# Designing an antibody against a HicA family toxin

The target is a bacterial addiction module toxin of the HicA family.

Target sequence: MKAQKTRDVLKYLKGLGWVYLRDGQGSHELWGMPDESVKASIPTGHREVSPGVLRQIQNAGVELPREWR

Starting antibody Fv, numbered sequentially along each chain: VH: QVQLVQSGAEVKKPGASVKVSCKAFGYTFTDYRMHWVRQAPGQGLEWVGWINPDYDITNYAQKFQGRVTMTRDTSISTAYMELSRLRSDDTAVYYCARTSLRFKAIDIWGQGTMVTVSS VL: DIQMTQSPSSVSASVGDRVTIACRASESVKNFLNWYQQRPGKAPQLLIYAASKLQSGVPSRFSGSGSGTDFTLTINSLQPEDFATYYCQQHYSRERTFGGGTKLEIK

Backbone model:
């Protein structure tokens, strides 16, 4: 899993129907489906999303692009 | 020298629309959310909504949903708030204000734009 | 939405006094609580973020405390420039809300 630009991560998640839900701690925001059935905390105040956070998004049930591996 | 400069005062009749502009100086416009907050004469602060100008994502207070539209033009570092179907209780100073994404606090405010709605 | 209740709505005090302003949330906002100062005729300015952290350039006589639902702004030795209106604001929920304000007036 390689770090990805925050713009690219959010663009991908928006394409799946994810929306901003609320603020998280520090630079994080909670994003997910409008009904919150699938959601994850994303460091949107950083230019890149770490491999650890990408794994958390994947563990929330999101199929990530193969090129992020 | 980070600065937000807003358009001038507006006088409108009930039922009209108003569009307020907010030009950003001295920072990367797309790195910060832009909030809009209003204050009626002699009253407290009221949050209207925010736009993330990088992704054109908006978040509006429920009270304004359906009447407010927030947009931006990243080529000129300018945010806009349009409020439609104006009524007299929309009379207020409208502030644009940016949020530090790291600390989630409004750290820079524009000078405010007075919008007066009267017949 | 989360209601923010400030008390008192106004306070009269003298230069050099210690003043405490309270802010209560209708449900927990954790530490997602900011304080702003607004001088008459001016835009608000940030004082405190994350409930207790001082914004750069703000004098150390200002302090913030609390978490969850109960928050306090304290001014330890009032100066003439501190006579203003103070607002708390939560950003825990999607819809941000401000307290009603506390006006600090000279006695």
């Amino acid at each position: 899993m390689k770090a990805q630009k925050t713009r690219d991560v959010l663009k991908y998640l928006k394409g799946l129907g994810w929306v901003y839900l609320r603020d998280g701690q520090g630079s994080h925001e909670l994003w997910g489906m409008p009904d919150e059935s699938v959601k994850a905390s994303i460091p949107t105040g950083h230019r890149e999303v770490s491999p650890g956070v990408l794994r958390q998004i994947q563990n929330a049930g999101v199929e990530l692009p193969r090129e992020w591996r | 020298q980070v600065q937000l400069v807003q358009s001038g005062a507006e006088v409108k009749k009930p039922g009209a629309s108003v569009k307020v502009s907010c030009k950003a100086f001295g920072y990367t416009f797309t790195d910060y959310r832009m909030h809009w907050v209003r204050q009626a004469p002699g009253q407290g602060l009221e949050w209207v909504g925010w736009i993330n100008p990088d992704y054109d994502i908006t978040n509006y207070a429920q009270k304004f949903q359906g009447r407010v539209t927030m947009t931006r033009d990243t080529s000129i570092s300018t945010a806009y708030m349009e409020l439609s179907r104006l009524r007299s209780d929309d009379t207020a100073v409208y502030y644009c204000a940016r949020t530090s994404l790291r600390f989630k606090a409004i750290d820079i405010w524009g000078q405010g734009t007075m919008v007066t709605v009267s017949s | 939405d989360i209601q923010m209740t400030q008390s008192p709505s106004s306070v009269s005090a003298s230069v050099g006094d210690r003043v405490t302003i309270a802010c209560r949330a209708s449900e927990s906002v954790k530490n997602f609580l900011n304080w702003y100062q607004q001088r008459p005729g001016k835009a608000p300015q940030l004082l405190i973020y994350a409930a207790s952290k001082l914004q750069s350039g703000v004098p150390s006589r200002f302090s913030g405390s609390g978490s969850g639902t109960d928050f306090t702004l304290t001014i330890n030795s009032l100066q003439p420039e501190d006579f203003a209106t103070y607002y708390c604001q939560q950003h825990y929920s999607r819809e941000r809300t401000f307290g009603g304000g506390t006006k600090l007036e000279i006695k």

Every structure and every effect on binding described here is computed, not measured.

## Around target Tyr20 and Asp23

Problem: Judge the candidate with threonine in place of heavy Trp50 and tyrosine in place of light His91: does predicted binding drop?

Solution: Yes, steeply. Trp50 rests against target Tyr20, and His91 hydrogen-bonds to target Asp23. The candidate cannot be placed reliably, and either mutation could be responsible.

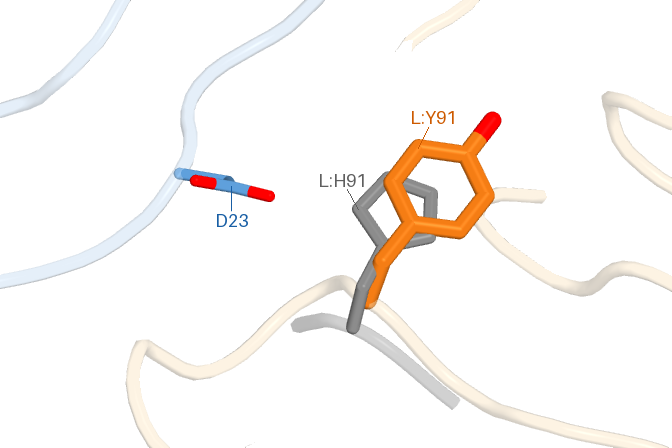
Tyrosine in place of light His91, overlaid on the earlier pose near target Asp23, with the old side chain gray, the new orange and the target's residues blue. Here and below, any dashes link polar atoms that lie close in one sampled model; the text follows the consensus of the predictions, so the two can differ.

Problem: Could you tell me whether lysines in place of heavy Arg33 and Asn59 tend to improve or spoil predicted binding?

Solution: They tend to spoil it. Arg33 bridges target Asp23 and Glu29, whereas lysine reaches only Glu29. Lys59 packs against target Tyr20, but perhaps cannot make up for losing arginine's broad, forked tip.

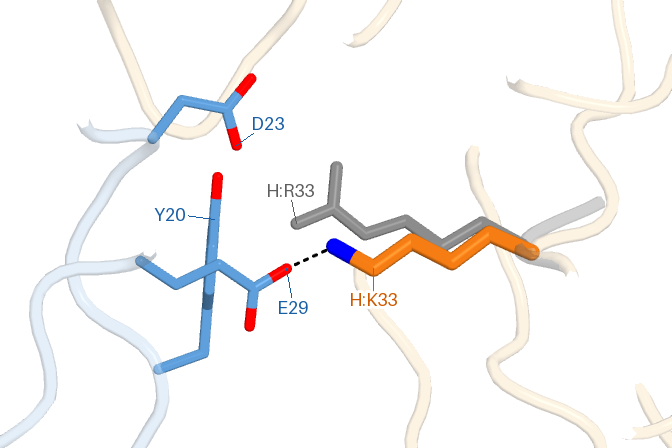
Lysine in place of heavy Arg33, with target Tyr20, Asp23 and Glu29.

## The target helix and the heavy loops

Problem: Would glutamate in place of heavy Asp54 and lysine in place of heavy Arg102 help or hurt the modelled interaction?

Solution: Help, and both enter the running best. Glu54 keeps the salt bridge to target Arg7 and adds a backbone hydrogen bond to it, while position 102 gives up only glancing contacts. The longer acid may fit better, though neither mutation is tested alone.

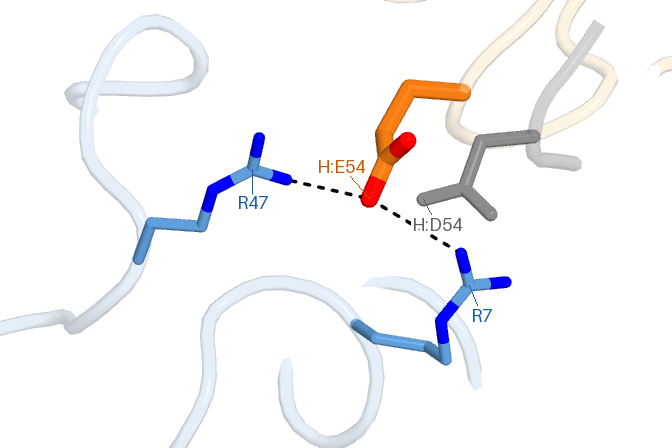
Glutamate in place of heavy Asp54, with target Arg7 and Arg47.

Problem: Does phenylalanine in place of heavy Tyr55, with leucine in place of light Ser93, enhance predicted affinity over the running best?

Solution: No, it is diminished. The ring still lies against target Arg7 and Leu10 but loses Thr6, so the hydroxyl may matter. Leu93 also loses serine's faint contact with target Arg22.

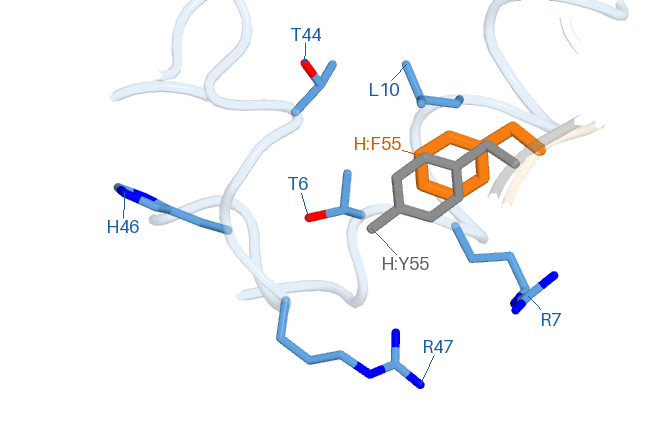
Phenylalanine in place of heavy Tyr55, with target Thr6, Arg7 and Leu10.

Problem: Judge aspartate in place of heavy Tyr55 with arginine in place of heavy Lys104: does predicted binding drop?

Solution: Yes, sharply. Arg104 gains bonds to target Glu29 and Thr44, but heavy Arg33 loses its bridge to target Asp23. Small, charged Asp55 only grazes the helix, probably a poor substitute for a ring.

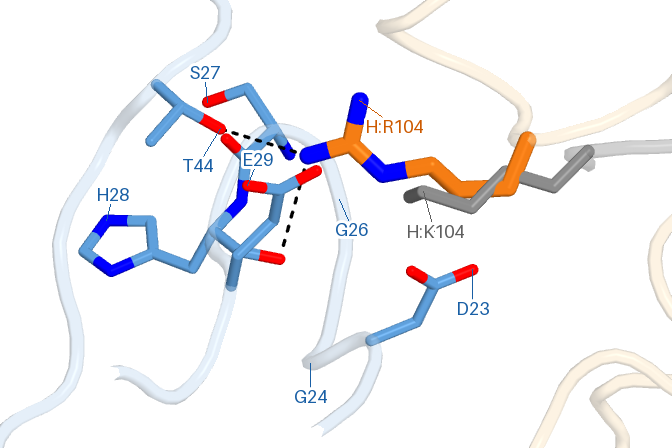
Arginine in place of heavy Lys104, with target Asp23, Ser27, Glu29 and Thr44.

Problem: Do valine in place of heavy Tyr55 and glutamate in place of light His91 tend to improve or spoil computed binding?

Solution: They spoil it badly. Valine packs against target Arg7 but misses Thr6 and Leu10. Glu91 sits near target Asp23, where like charges may repel.

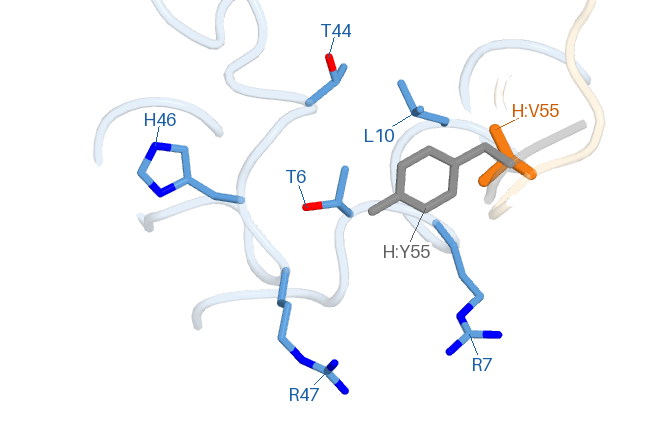
Valine in place of heavy Tyr55, with target Thr6, Arg7 and Leu10.

Problem: Would tyrosine in place of heavy Trp50, aspartate in place of heavy Tyr55 and methionine in place of light Arg96 help or hurt predicted binding?

Solution: Hurt, greatly. No dependable pose emerges. The original residues engage the target's helix, Tyr20 and Asp23, so several supports may fail together.

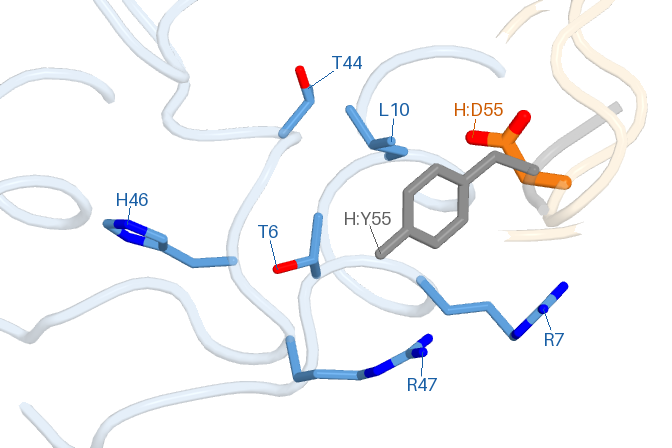
Aspartate in place of heavy Tyr55, overlaid on the earlier pose near target Thr6, Arg7 and Leu10.

## The target strands and the interface rim

Problem: Does methionine in place of heavy Ile57, with threonine in place of light Arg96, enhance expected affinity?

Solution: No, it is comparable, and neither is kept. Met57 retains target Trp31 and also reaches Tyr20, while Thr96 gives up arginine's bonds to target Tyr20 and Asp23. Gain and loss may cancel.

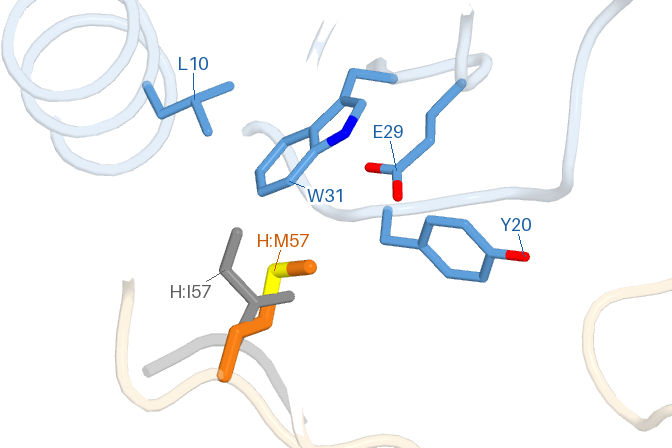
Methionine in place of heavy Ile57, with target Tyr20 and Trp31.

Problem: Judge glutamates in place of heavy Asp31 and Asp56: does predicted binding drop?

Solution: No, it holds steady, and the running best stands. Both mutations preserve charge, and neither position grips the target before or after.

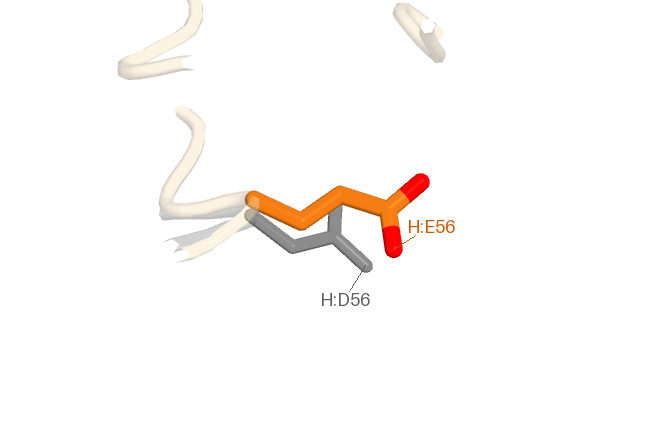
Glutamate in place of heavy Asp56, with no target residue close enough to draw.

Problem: Could you say whether leucine in place of heavy Glu54 and tryptophan in place of light Tyr92 improve or spoil modelled binding?

Solution: They seem to do neither and are set aside. Leucine forfeits the bonds to target Arg7, while the larger ring at 92 settles against target Arg22, possibly compensating.

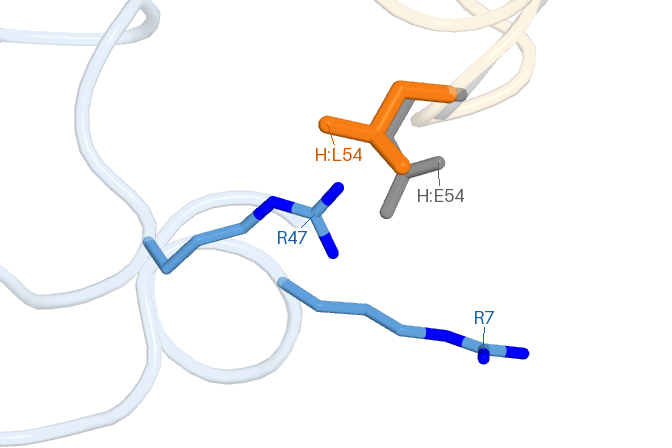
Leucine in place of heavy Glu54, with target Arg7 and Arg47.

## Target Asp23, the nearby loops and the helix

Problem: Would arginine in place of heavy Lys104, glycine in place of heavy Ala105 and glutamate in place of light Tyr92 help or hurt predicted binding?

Solution: Help, and all three join the running best. Arg104 keeps the hydrogen bond to target Gly26's backbone, adds another to His28's and forms a salt bridge with target Asp23. Arginine can serve several partners at once, which plausibly explains the gain, though Gly105 and Glu92 could contribute despite little or no contact.

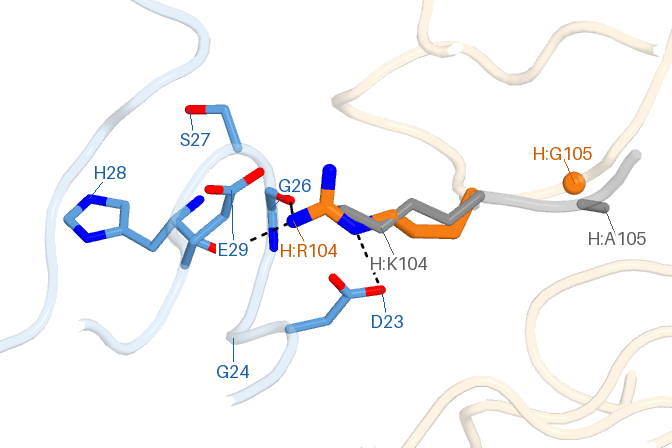
Arginine and glycine in place of heavy Lys104 and Ala105, with target Asp23, Gly26 and His28.

Problem: Does tyrosine in place of heavy Asn52, with tryptophan in place of light Glu92, enhance predicted affinity?

Solution: No, it is greatly diminished. Tyr52 bonds to target Thr44's backbone and Trp92 meets target Arg22, but heavy Glu54 loses a salt bridge to target Arg47. These contacts hardly explain so large a fall.

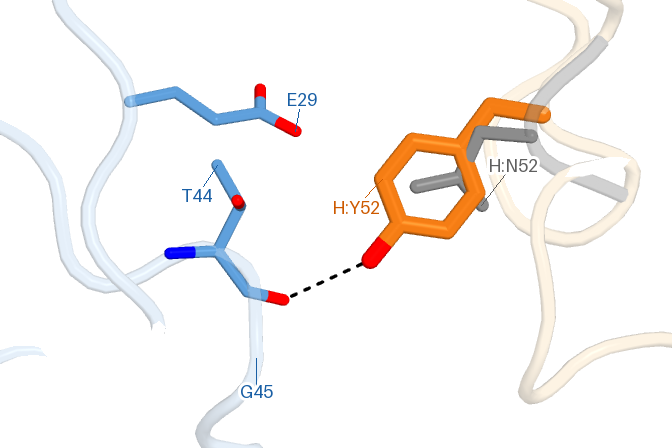
Tyrosine in place of heavy Asn52, with target Glu29, Thr44 and Gly45.

Problem: Judge methionine, phenylalanine and threonine in place of light His91, Glu92 and Arg96, respectively: does computed binding drop?

Solution: Yes, it plunges. Positions 91 and 96 release target Asp23, and the antibody sits differently, with Phe92 against target Pro34 and Asp35. The lost polar bonds may help set its orientation.

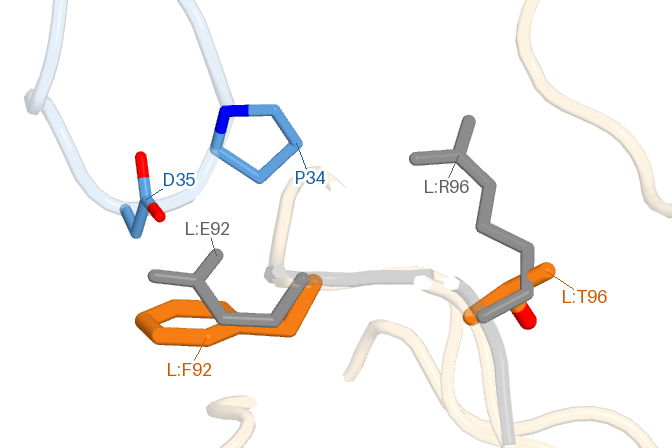
Phenylalanine and threonine in place of light Glu92 and Arg96, near target Pro34 and Asp35, with the earlier binder overlaid.

Problem: Do proline in place of heavy Tyr55, phenylalanine in place of heavy Asp56 and threonine in place of light Arg96 tend to improve or spoil predicted binding?

Solution: They tend to spoil it. Pro55 and Phe56 contact the helix, but heavy Glu54 loses its bonds to target Arg7, perhaps because proline reshapes the loop. Target Asp23 loses its bridges to light 96 and heavy Arg33.

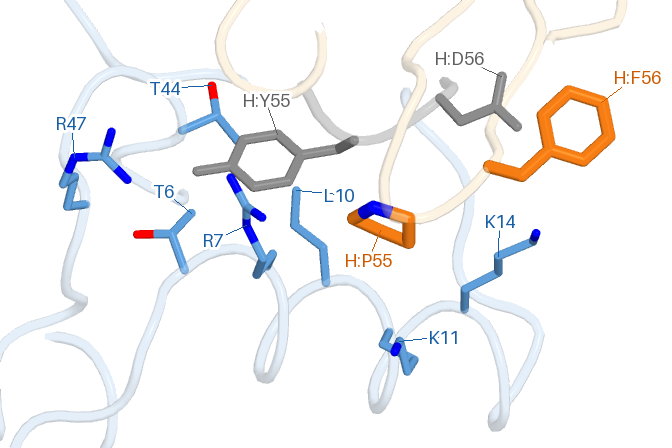
Proline and phenylalanine in place of heavy Tyr55 and Asp56, with target Arg7, Leu10, Lys11 and Lys14.

Problem: Would glycines in place of heavy Leu101 and Arg104, with proline in place of light Glu92, help or hurt the modelled interaction?

Solution: Hurt, severely, and the pose becomes uncertain. Glycine has no side chain to replace arginine's hold on target Asp23, Gly26 and His28, and both antibody loops may change shape.

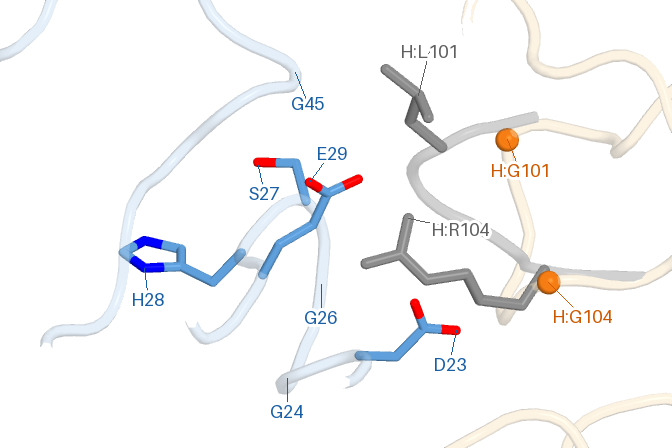
Glycines in place of heavy Leu101 and Arg104, overlaid on the earlier pose near target Asp23, Gly26 and His28.

Problem: Does aspartate in place of heavy Glu54, with lysine in place of heavy Arg104, enhance expected affinity?

Solution: No, it is much diminished. Asp54 still bridges target Arg7 but loses the backbone bond and the bridge to target Arg47. Lys104 loses the target Asp23 salt bridge and His28 bond. Charges are unchanged, so reach and shape probably matter.

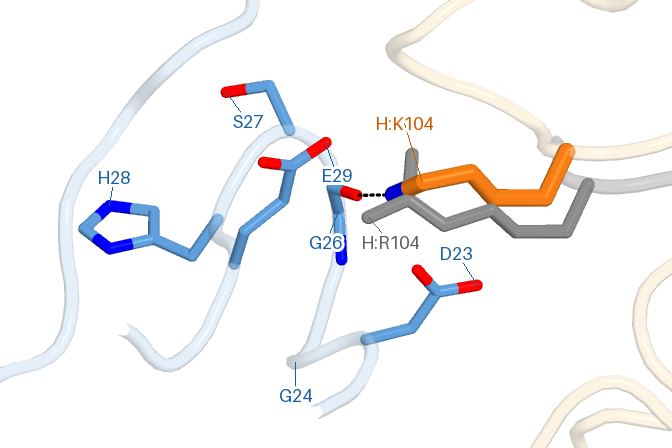
Lysine in place of heavy Arg104, with target Asp23, Gly26 and His28.

Problem: Judge aspartate in place of heavy Thr30 with tyrosine in place of heavy Glu54: does predicted binding drop?

Solution: Yes, it drops. Tyr54 trades salt bridges with target Arg7 and Arg47 for packing, which seems to suit these positive residues less. Asp30 finds no lasting partner.

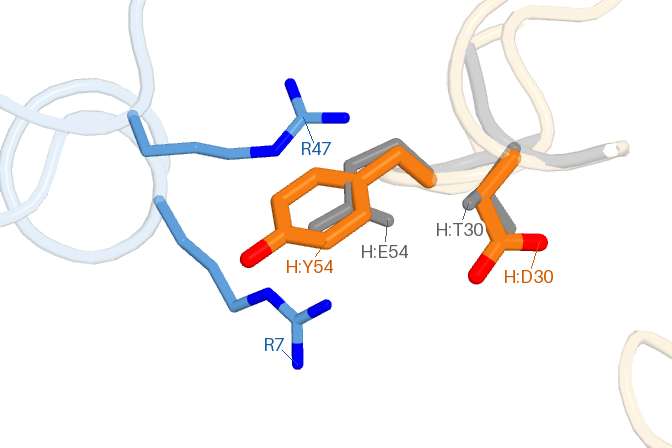
Aspartate and tyrosine in place of heavy Thr30 and Glu54, with target Arg7 and Arg47.

Problem: Do asparagine, serine and tyrosine in place of heavy Leu101, Lys102 and Arg104, respectively, tend to improve or spoil computed binding?

Solution: They spoil it badly. Tyr104 keeps the backbone hydrogen bonds but cannot form a salt bridge with target Asp23, and heavy Glu54 loses its bridge to target Arg47. Positions 101 and 102 remain peripheral, so the lost charge pairs are the likelier cause.

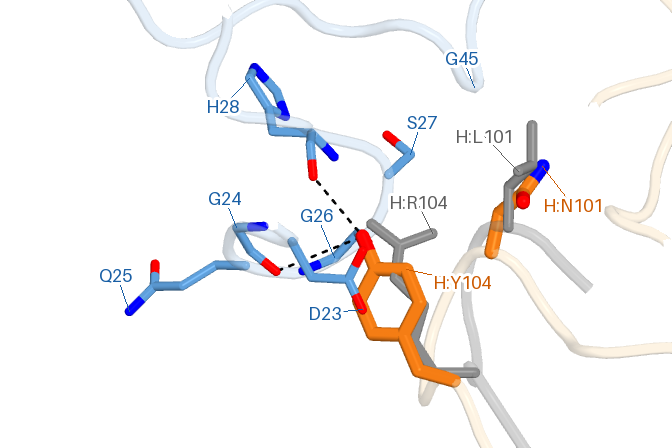
Asparagine and tyrosine in place of heavy Leu101 and Arg104, with target Asp23, Gly26, His28 and Gly45.

## The whole interface

The best design overall: VH: QVQLVQSGAEVKKPGASVKVSCKAFGYTFTDYRMHWVRQAPGQGLEWVGWINPEYDITNYAQKFQGRVTMTRDTSISTAYMELSRLRSDDTAVYYCARTSLKFRGIDIWGQGTMVTVSS VL: DIQMTQSPSSVSASVGDRVTIACRASESVKNFLNWYQQRPGKAPQLLIYAASKLQSGVPSRFSGSGSGTDFTLTINSLQPEDFATYYCQQHESRERTFGGGTKLEIK

It carries heavy Glu54, Lys102, Arg104 and Gly105 and light Glu92. Its interface is confidently modelled, and it is predicted to bind far better than the starting antibody.

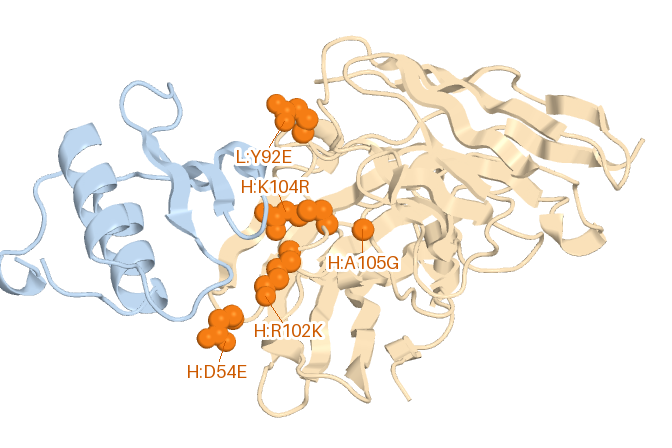
The final complex, with the target pale blue, the binder pale orange and side chains that differ from the start as orange spheres.

The predictions favor surrounding target Asp23 with positive charges and hydrogen-bond donors: heavy Arg33 and Arg104, and light His91 and Arg96. Arg33 also bridges target Glu29, while Arg104 reaches the backbone of target Gly26 and His28. They also favor glutamate at heavy 54 for target Arg7 and Arg47, tyrosine at heavy 55 against the helix, and hydrophobic side chains at heavy 50 and 57 against target Tyr20 and Trp31.

They disfavor replacing heavy Tyr55, shortening the charged side chains that bridge several partners, and stripping bonds from target Asp23. These lessons are inferences from combined mutations, and heavy Glu54 and light Arg96 are each replaced once without predicted cost, alongside new packing elsewhere.